Substitutions in a nanobody against a Rieske domain-containing protein

The target is a Rieske domain-containing protein from Canalipalpata: MATEQWQHIGSEETLKTKPCNRLHAEDDKRYDLVLVYVRGQFYAMEAWCSHAGGPLFKGDIEDFNGRPHIQCPWHGYLFDAETGKNQLGIKQEMFPTKVENGQVYVQYRCALCTSPFPKS

The starting nanobody, numbered sequentially rather than by an antibody scheme: QVQLQESGGGLVQPGGSLRLSCAASGRLSKDNVWSWFRQAPGKEREFVAVALSIDGLTFYADSVQGRFTVSRDDAKNTVYLQMNSLKPEDTAVYYCAIINILGSDDFTKYWGQGTQVTVSS

Folding the sequences together gives this model.
Amino acid sequence: MATEQWQHIGSEETLKTKPCNRLHAEDDKRYDLVLVYVRGQFYAMEAWCSHAGGPLFKGDIEDFNGRPHIQCPWHGYLFDAETGKNQLGIKQEMFPTKVENGQVYVQYRCALCTSPFPKS
Amino acid sequence: QVQLQESGGGLVQPGGSLRLSCAASGRLSKDNVWSWFRQAPGKEREFVAVALSIDGLTFYADSVQGRFTVSRDDAKNTVYLQMNSLKPEDTAVYYCAIINILGSDDFTKYWGQGTQVTVSS
């Protein structure tokens, strides 16, 4: 299962300035991710809420039971920012991240970028 | 534009009860989410409860589960937090928040100014 490549996202210093960064997927926006920075670590999660597809990258990070959670801006579901789990048993898929030489990477099926890919 | 006003805070003895209200003015959609948060001195704001409009579901922080009940009155654009069996660790400023959803890309979160709850003998 190690066939997916590490996709370069950007510098740690820039990316850690926002708690959530939308990562646009080259293949299709349905594969977009949110890059979450909490407790000094980056986490990569599906961008669209598992309940109804709300944009998690527009949600707030809230402290729920002592752990950081993203609150979906559509229906208020809270997902653990570090694990993707929700108290009702729905969950967001999480993807491996790493920081090497001040640069952030996500292991994923296609290229990711903080800006939209050209449509042409 | 939505404005929120909390009320019902005050000083209460341990074991007592309080009922907080939060009334919204302005234009609300039927697809909205009410939440309560609290912040004690020197601590980060924490989630307390949520009342979902679509699913009718409520969730609570573990520390208040079984003691607090959130309810909503959509006709009055008001959310309530019934707080029973209050403990000194419930002392905080309580904030209501609403996510007002007008469309898939048209949603905004609004905050009240907070109401103080103090649980002390």

However plausible they seem, all structures and binding effects here are computed, not measured.

The Asp55→Met, Leu57→Ile mutant is predicted to lose affinity for the target. Both original CDR2 residues only graze target Tyr77, with Leu57 also brushing target Leu88. The mutant cannot be placed reliably on the target, and such marginal contacts do not explain why. The starting design remains the running best.

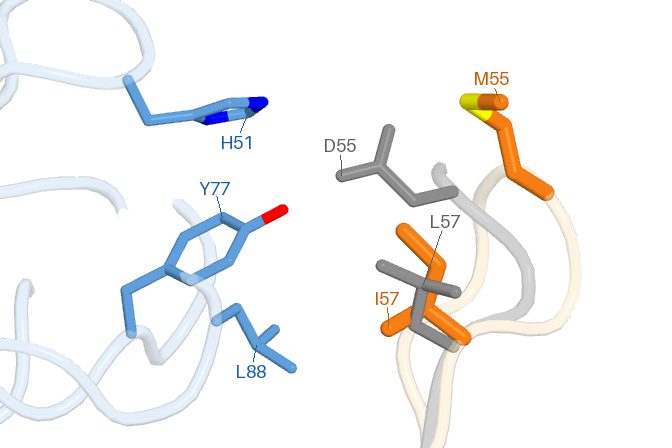
Asp55→Met and Leu57→Ile near target His51, Tyr77 and Leu88, with old side chains gray, new ones orange and target residues blue. These views use one predicted model apiece and draw its polar contacts as dashes; a bond that most other predictions lack is treated as absent in the text.

With Leu57→Ile and Ile99→Pro, affinity is expected to decrease. Ile99 in CDR3 rests against target Pro73, and proline may distort the backbone that holds it there. Again no dependable complex emerges. Since Leu57→Ile is common to both mutants so far, proline cannot be singled out, and neither substitution is kept.

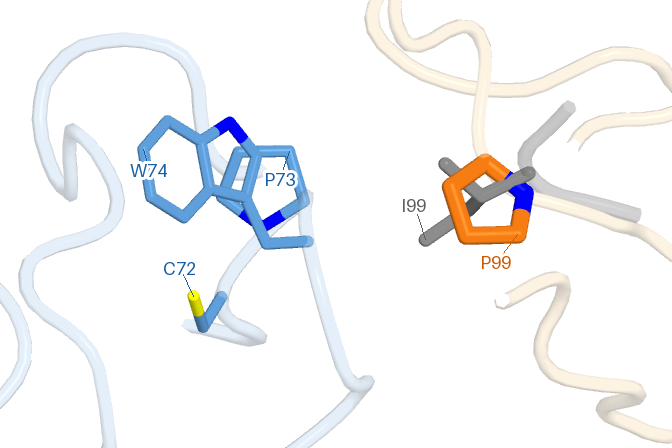
Ile99→Pro beside target Cys72, Pro73 and Trp74.

The Ile101→Val mutant, modelled with the target, appears to be a stronger binder. This CDR3 position lies against target Trp74 before and after, while binder Leu52 gains contact with target Gly76. Losing a methylene group may let the nanobody settle more comfortably while keeping a hydrophobic partner for the indole ring. This becomes the running best.

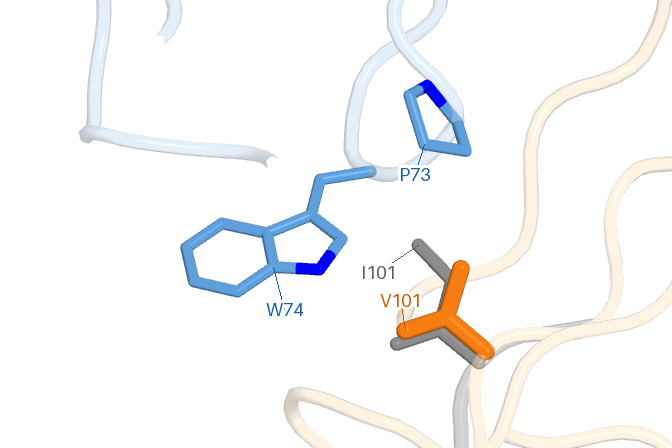
Ile101→Val beside target Pro73 and Trp74.

If Lys30→Ser and Val33→Thr are made in CDR1, binding is predicted to be better. Position 30 has no lasting contact in either form. Val33 touches target His75 and Gly76, whereas the similarly shaped threonine stays against His75 and hydrogen-bonds to its backbone. Binder Asp31 also gains a hydrogen bond to target His75, and Ile99 reaches target Trp74, although Ser35 loses its bond to target Gln71 and Leu52 leaves target Gly76. Better polar pairing around His75 is a plausible cause, but the substitutions are not tested separately. Both are carried forward.

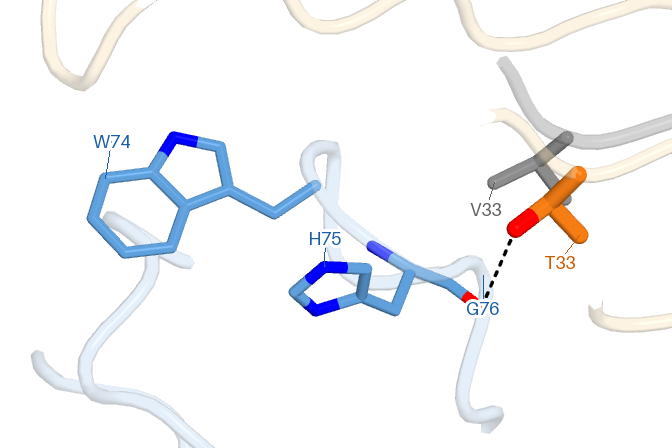
Val33→Thr beside target Trp74, His75 and Gly76.

The Ser104→Glu mutant is predicted to roughly keep the affinity of the running best. Glutamate in this CDR3 position still leans on target Trp74 but lacks the hydrogen bond made by the serine's backbone. That bond seems dispensable, and the running best is unchanged.

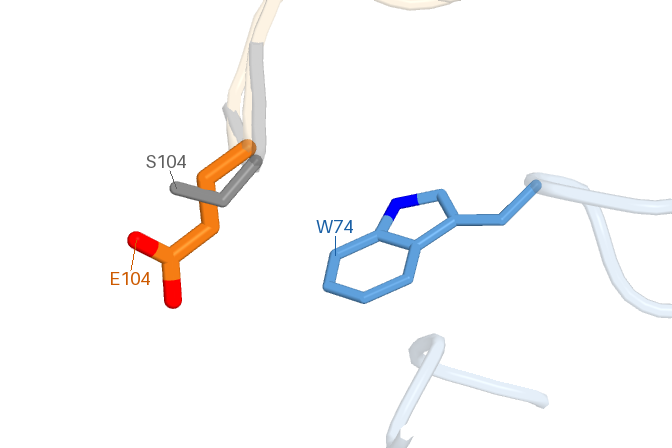
Ser104→Glu beside target Trp74.

With Phe107→Arg and Lys109→Arg in CDR3, affinity is expected to fall sharply. Arg109 preserves the lysine's salt bridges to target Asp60 and Glu62 and its hydrogen bond to target Gln71. Arg107, however, gives up the phenyl ring's seat among target Pro55, Lys58, Pro73 and Trp74. Binder Ser104 also leaves Trp74, and a new hydrogen bond from Thr108 to the backbone of target Pro73 does not compensate. Putting a charge in place of a well-seated ring is the likelier cause, and the pair is dropped.

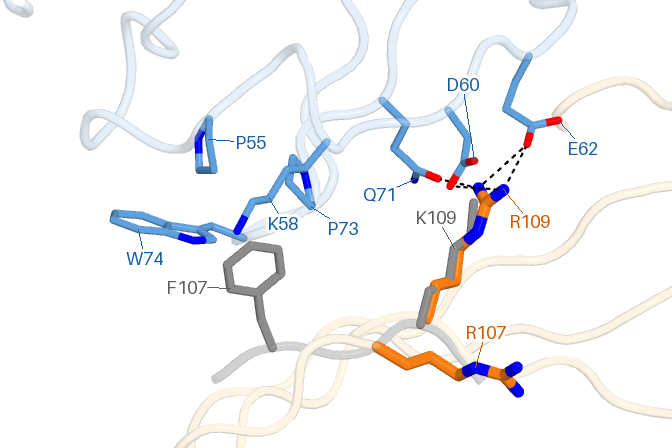
Phe107→Arg and Lys109→Arg with target Pro55, Lys58, Asp60, Glu62, Gln71, Pro73 and Trp74.

The Ser35→His, Ile99→Leu mutant looks like a weaker binder in the modelled complex. Histidine in CDR1 hydrogen-bonds to target Gln71, which the serine now hardly reaches, but Leu99 holds only target Pro73 where isoleucine also meets Trp74. Either the lost contact or the histidine's bulk may outweigh the new bond. Neither is kept.

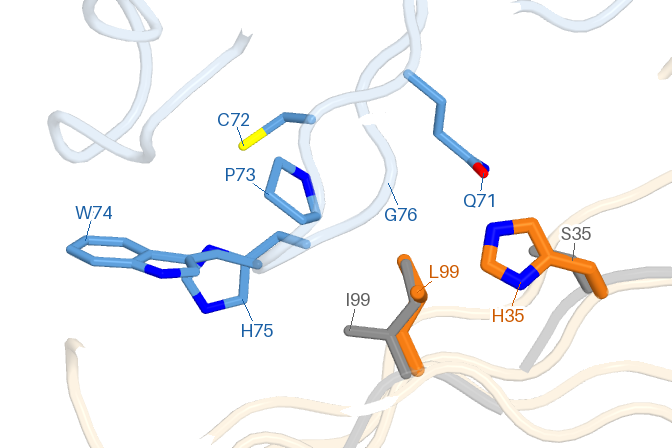
Ser35→His and Ile99→Leu beside target residues Gln71 through Gly76.

If Phe59→Gly and Ile99→Phe are made, binding is predicted to be far poorer. Phe59 in CDR2 covers a hydrophobic patch of target Phe64, Leu78 and Leu88, which glycine has no side chain to fill. Phenylalanine at 99 may also crowd target Pro73 and Trp74. With no trustworthy placement for the mutant, both explanations remain conjecture, and the running best stands.

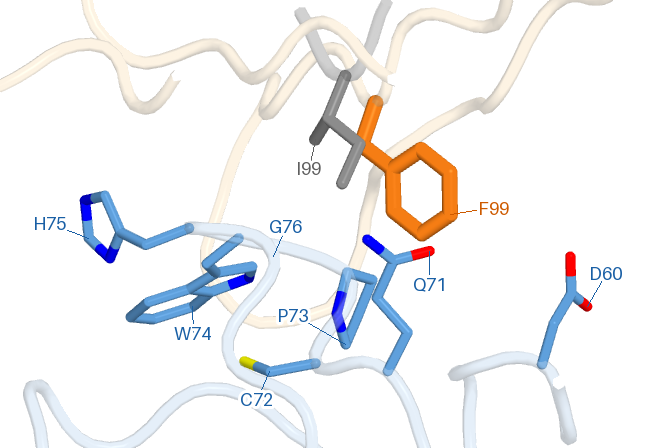
Ile99→Phe near target Asp60 and residues Gln71 through Gly76.

The Gly103→Ser, Thr108→Ser mutant is predicted to gain affinity. Neither CDR3 position holds a contact with the target, before or after. Elsewhere, binder Ser35 recovers its hydrogen bond to target Gln71, and the backbone of Ser104 loses its bond to target Trp74. The contacts offer no clear explanation, though replacing glycine could steady the loop. The pair joins the running best.

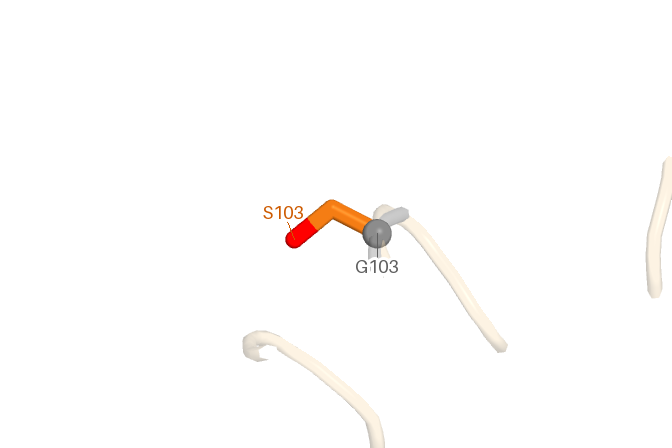
Gly103→Ser, with no target residue near enough to be drawn.

With Leu52→Trp and Phe107→Ile, affinity is expected to drop steeply. Trp52 in CDR2 keeps the leucine's contact with target Tyr77, reaches target Leu88 and hydrogen-bonds to the backbone of target His75. Ile107 retains target Trp74 but loses Pro55, Lys58 and Pro73. Binder Ser35 and Phe59 also let go of target Gln71 and Leu78, respectively. The missing phenyl ring is again suspect, although the bulky tryptophan may contribute. Both are set aside.

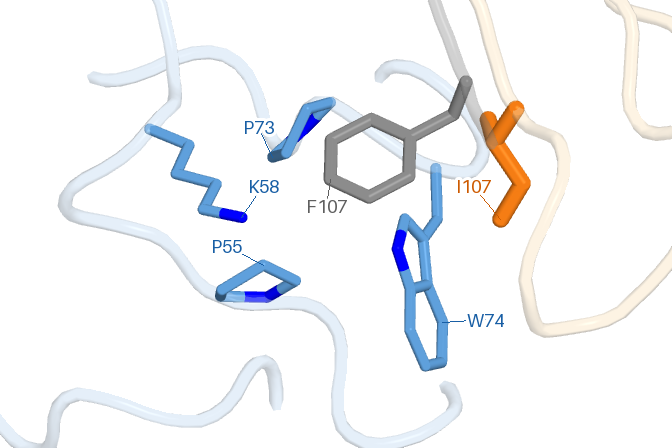
Phe107→Ile with target Pro55, Lys58, Pro73 and Trp74.

Modelled with the target, the Val101→Trp, Ser104→Phe mutant is seemingly a weaker binder. Both positions touch target Trp74 already, and the larger rings find no new partner. The contacts do not account for the decline, though two aromatics may crowd the loop. Val101 and Ser104 stay.

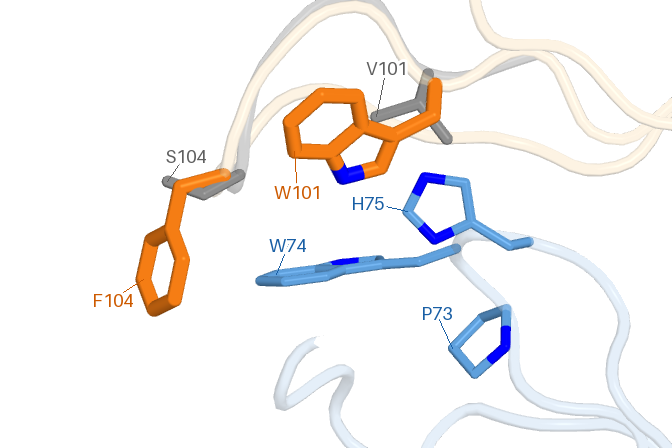
Val101→Trp and Ser104→Phe beside target Pro73, Trp74 and His75.

If Ser104→Glu is made on the present running best, predicted binding is comparable. Serine and glutamate both lie against target Trp74, and the added charge finds no salt-bridge partner. The substitution is not adopted here.

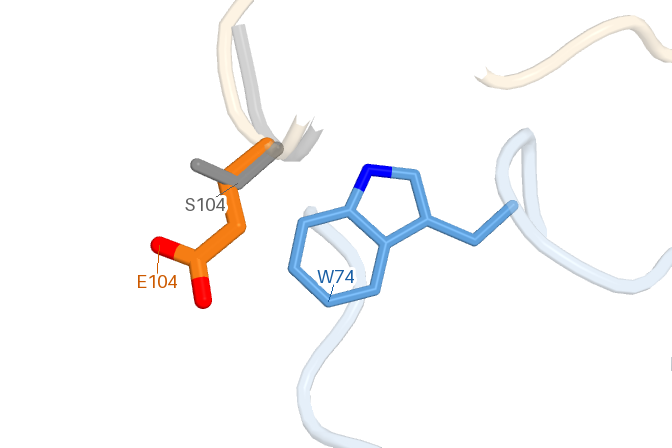
Ser104→Glu next to target Trp74.

The Ile54→Leu, Ser104→Thr mutant is predicted to keep about the same affinity. In CDR2, Leu54 trades the isoleucine's contact with target His75 for a glancing one with target His51, while Thr104 remains on target Trp74. Both positions appear tolerant, and the running best is unchanged.

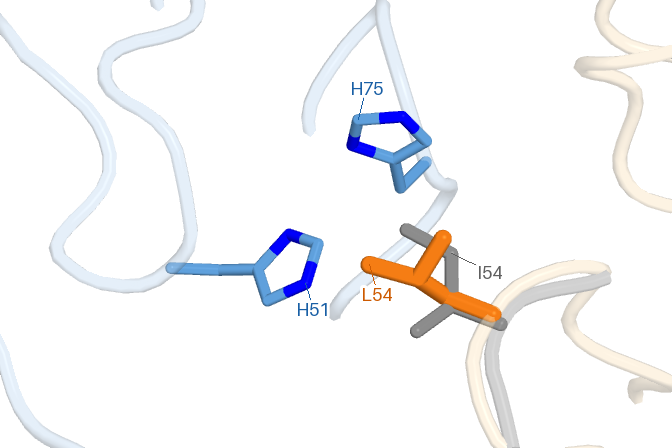
Ile54→Leu near target His51 and His75.

With Ile54→Ser and Ser104→Trp, affinity is expected to stay put. Ser54 drops the contact with target His75, and Trp104 meets only target Trp74, as serine does. Unless the effects cancel, neither hydrophobicity at 54 nor size at 104 matters much. Neither is carried forward.

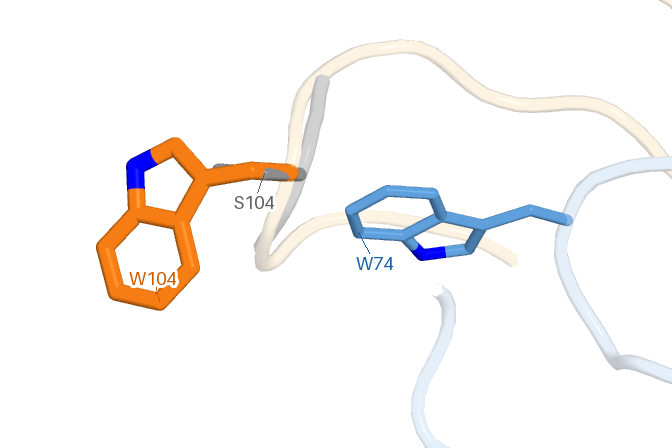
Ser104→Trp beside target Trp74.

The Leu57→Phe, Ile99→Leu mutant appears no different as a binder when modelled. Phe57 makes firmer contact with target Leu88 than leucine does. Position 99 exchanges target Gln71 for Pro73 and this time keeps Trp74, which may be why leucine is tolerated here, although Phe57 could be masking a cost. The running best stands.

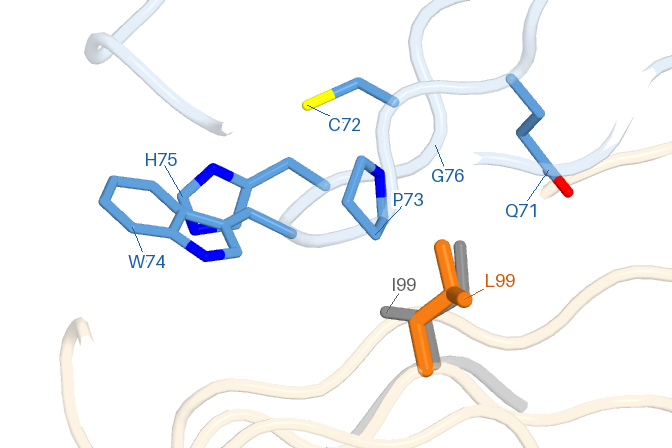
Ile99→Leu beside target residues Gln71 through Gly76.

If Asn100→Val and Ser104→Glu are made, binding is predicted to be better. Position 100 in CDR3 does not engage the target in either form, and Glu104 stays against target Trp74. Because Ser104→Glu alone is neutral on this same background, the gain points to valine, by itself or together with glutamate. The contacts do not explain it, but a β-branched residue might favor the loop's bound shape. Both enter the running best.

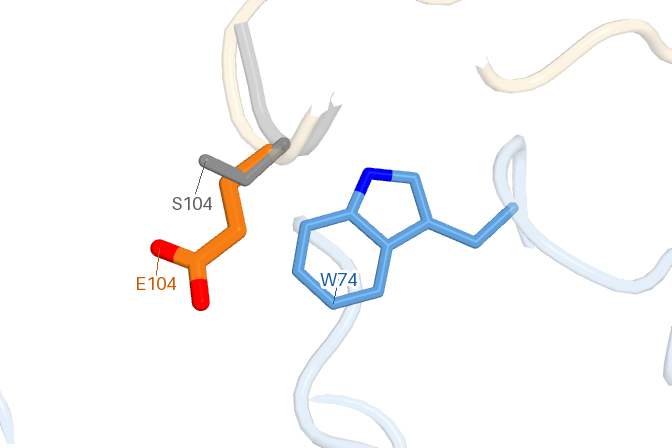
Ser104→Glu alongside target Trp74.

The Ile99→Met mutant is predicted to lose affinity. Methionine reaches target Gln71, Pro73 and Gly76 but gives up the isoleucine's contact with target Trp74. As with the leucine mutants, staying on that indole seems more useful than touching its neighbors, so isoleucine is retained.

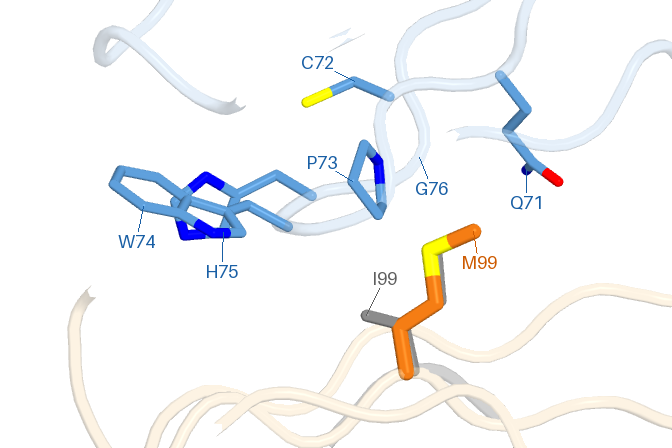
Ile99→Met beside target residues Gln71 through Gly76.

With Phe107→Leu, affinity is expected to decrease greatly. Leucine keeps target Pro73 but loses Pro55, Lys58 and Trp74, and a new contact between binder Ile54 and target His51 does not make up for it. This lone substitution isolates position 107 and suggests that hydrophobicity is not enough: the site seems to need a broad, flat ring. Phe107 stays.

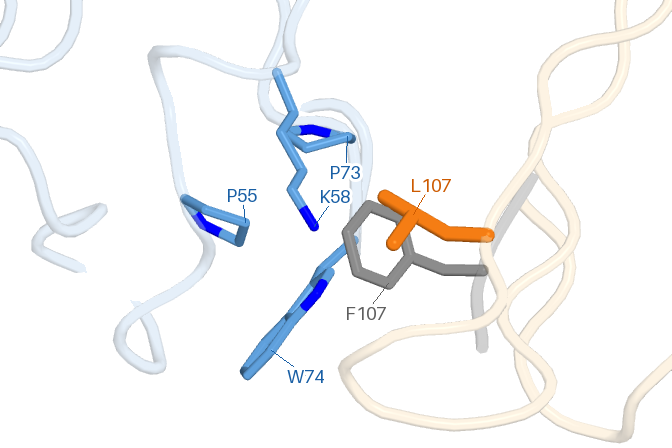
Phe107→Leu with target Pro55, Lys58, Pro73 and Trp74.

The best design overall carries Lys30→Ser, Val33→Thr, Asn100→Val, Ile101→Val, Gly103→Ser, Ser104→Glu and Thr108→Ser. It is predicted to bind far better than the start, with a confidently modelled interface.

Its sequence is: QVQLQESGGGLVQPGGSLRLSCAASGRLSSDNTWSWFRQAPGKEREFVAVALSIDGLTFYADSVQGRFTVSRDDAKNTVYLQMNSLKPEDTAVYYCAIIVVLSEDDFSKYWGQGTQVTVSS

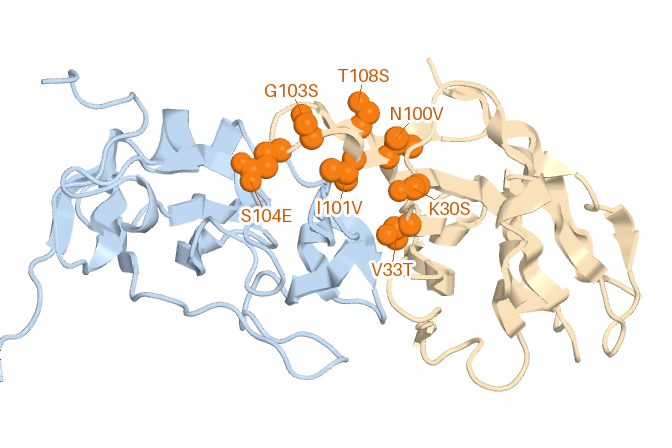
The final complex, with the target pale blue, the binder pale orange and side chains that differ from the start as orange spheres.

The predictions favor, above all, phenylalanine at binder position 107, seated among target Pro55, Lys58, Pro73 and Trp74. Around that tryptophan they favor compact, branched side chains, Ile99 and Val101, while position 104 accepts varied sizes and polarities. Thr33 offers a hydroxyl to the backbone of target His75, Leu52 meets target Tyr77, and a positive side chain at 109 pairs with target Asp60 and Glu62. Binder Phe59 and framework Phe47 cover target Phe64 and Leu78. Other framework contacts persist but are untested, including Arg45 with target Glu62, the Phe47 backbone with target Asp63, and Asp62 with target Asn65.

The same predictions argue against arginine or aliphatic residues at 107 and methionine at 99. Less firmly, since these are only tried in pairs, they disfavor glycine at 59, isoleucine at 57, proline or phenylalanine at 99 and tryptophan at 101. An added hydrogen bond does not by itself signal a predicted gain, whereas modest changes at CDR3 positions that make no lasting target contact can bring one.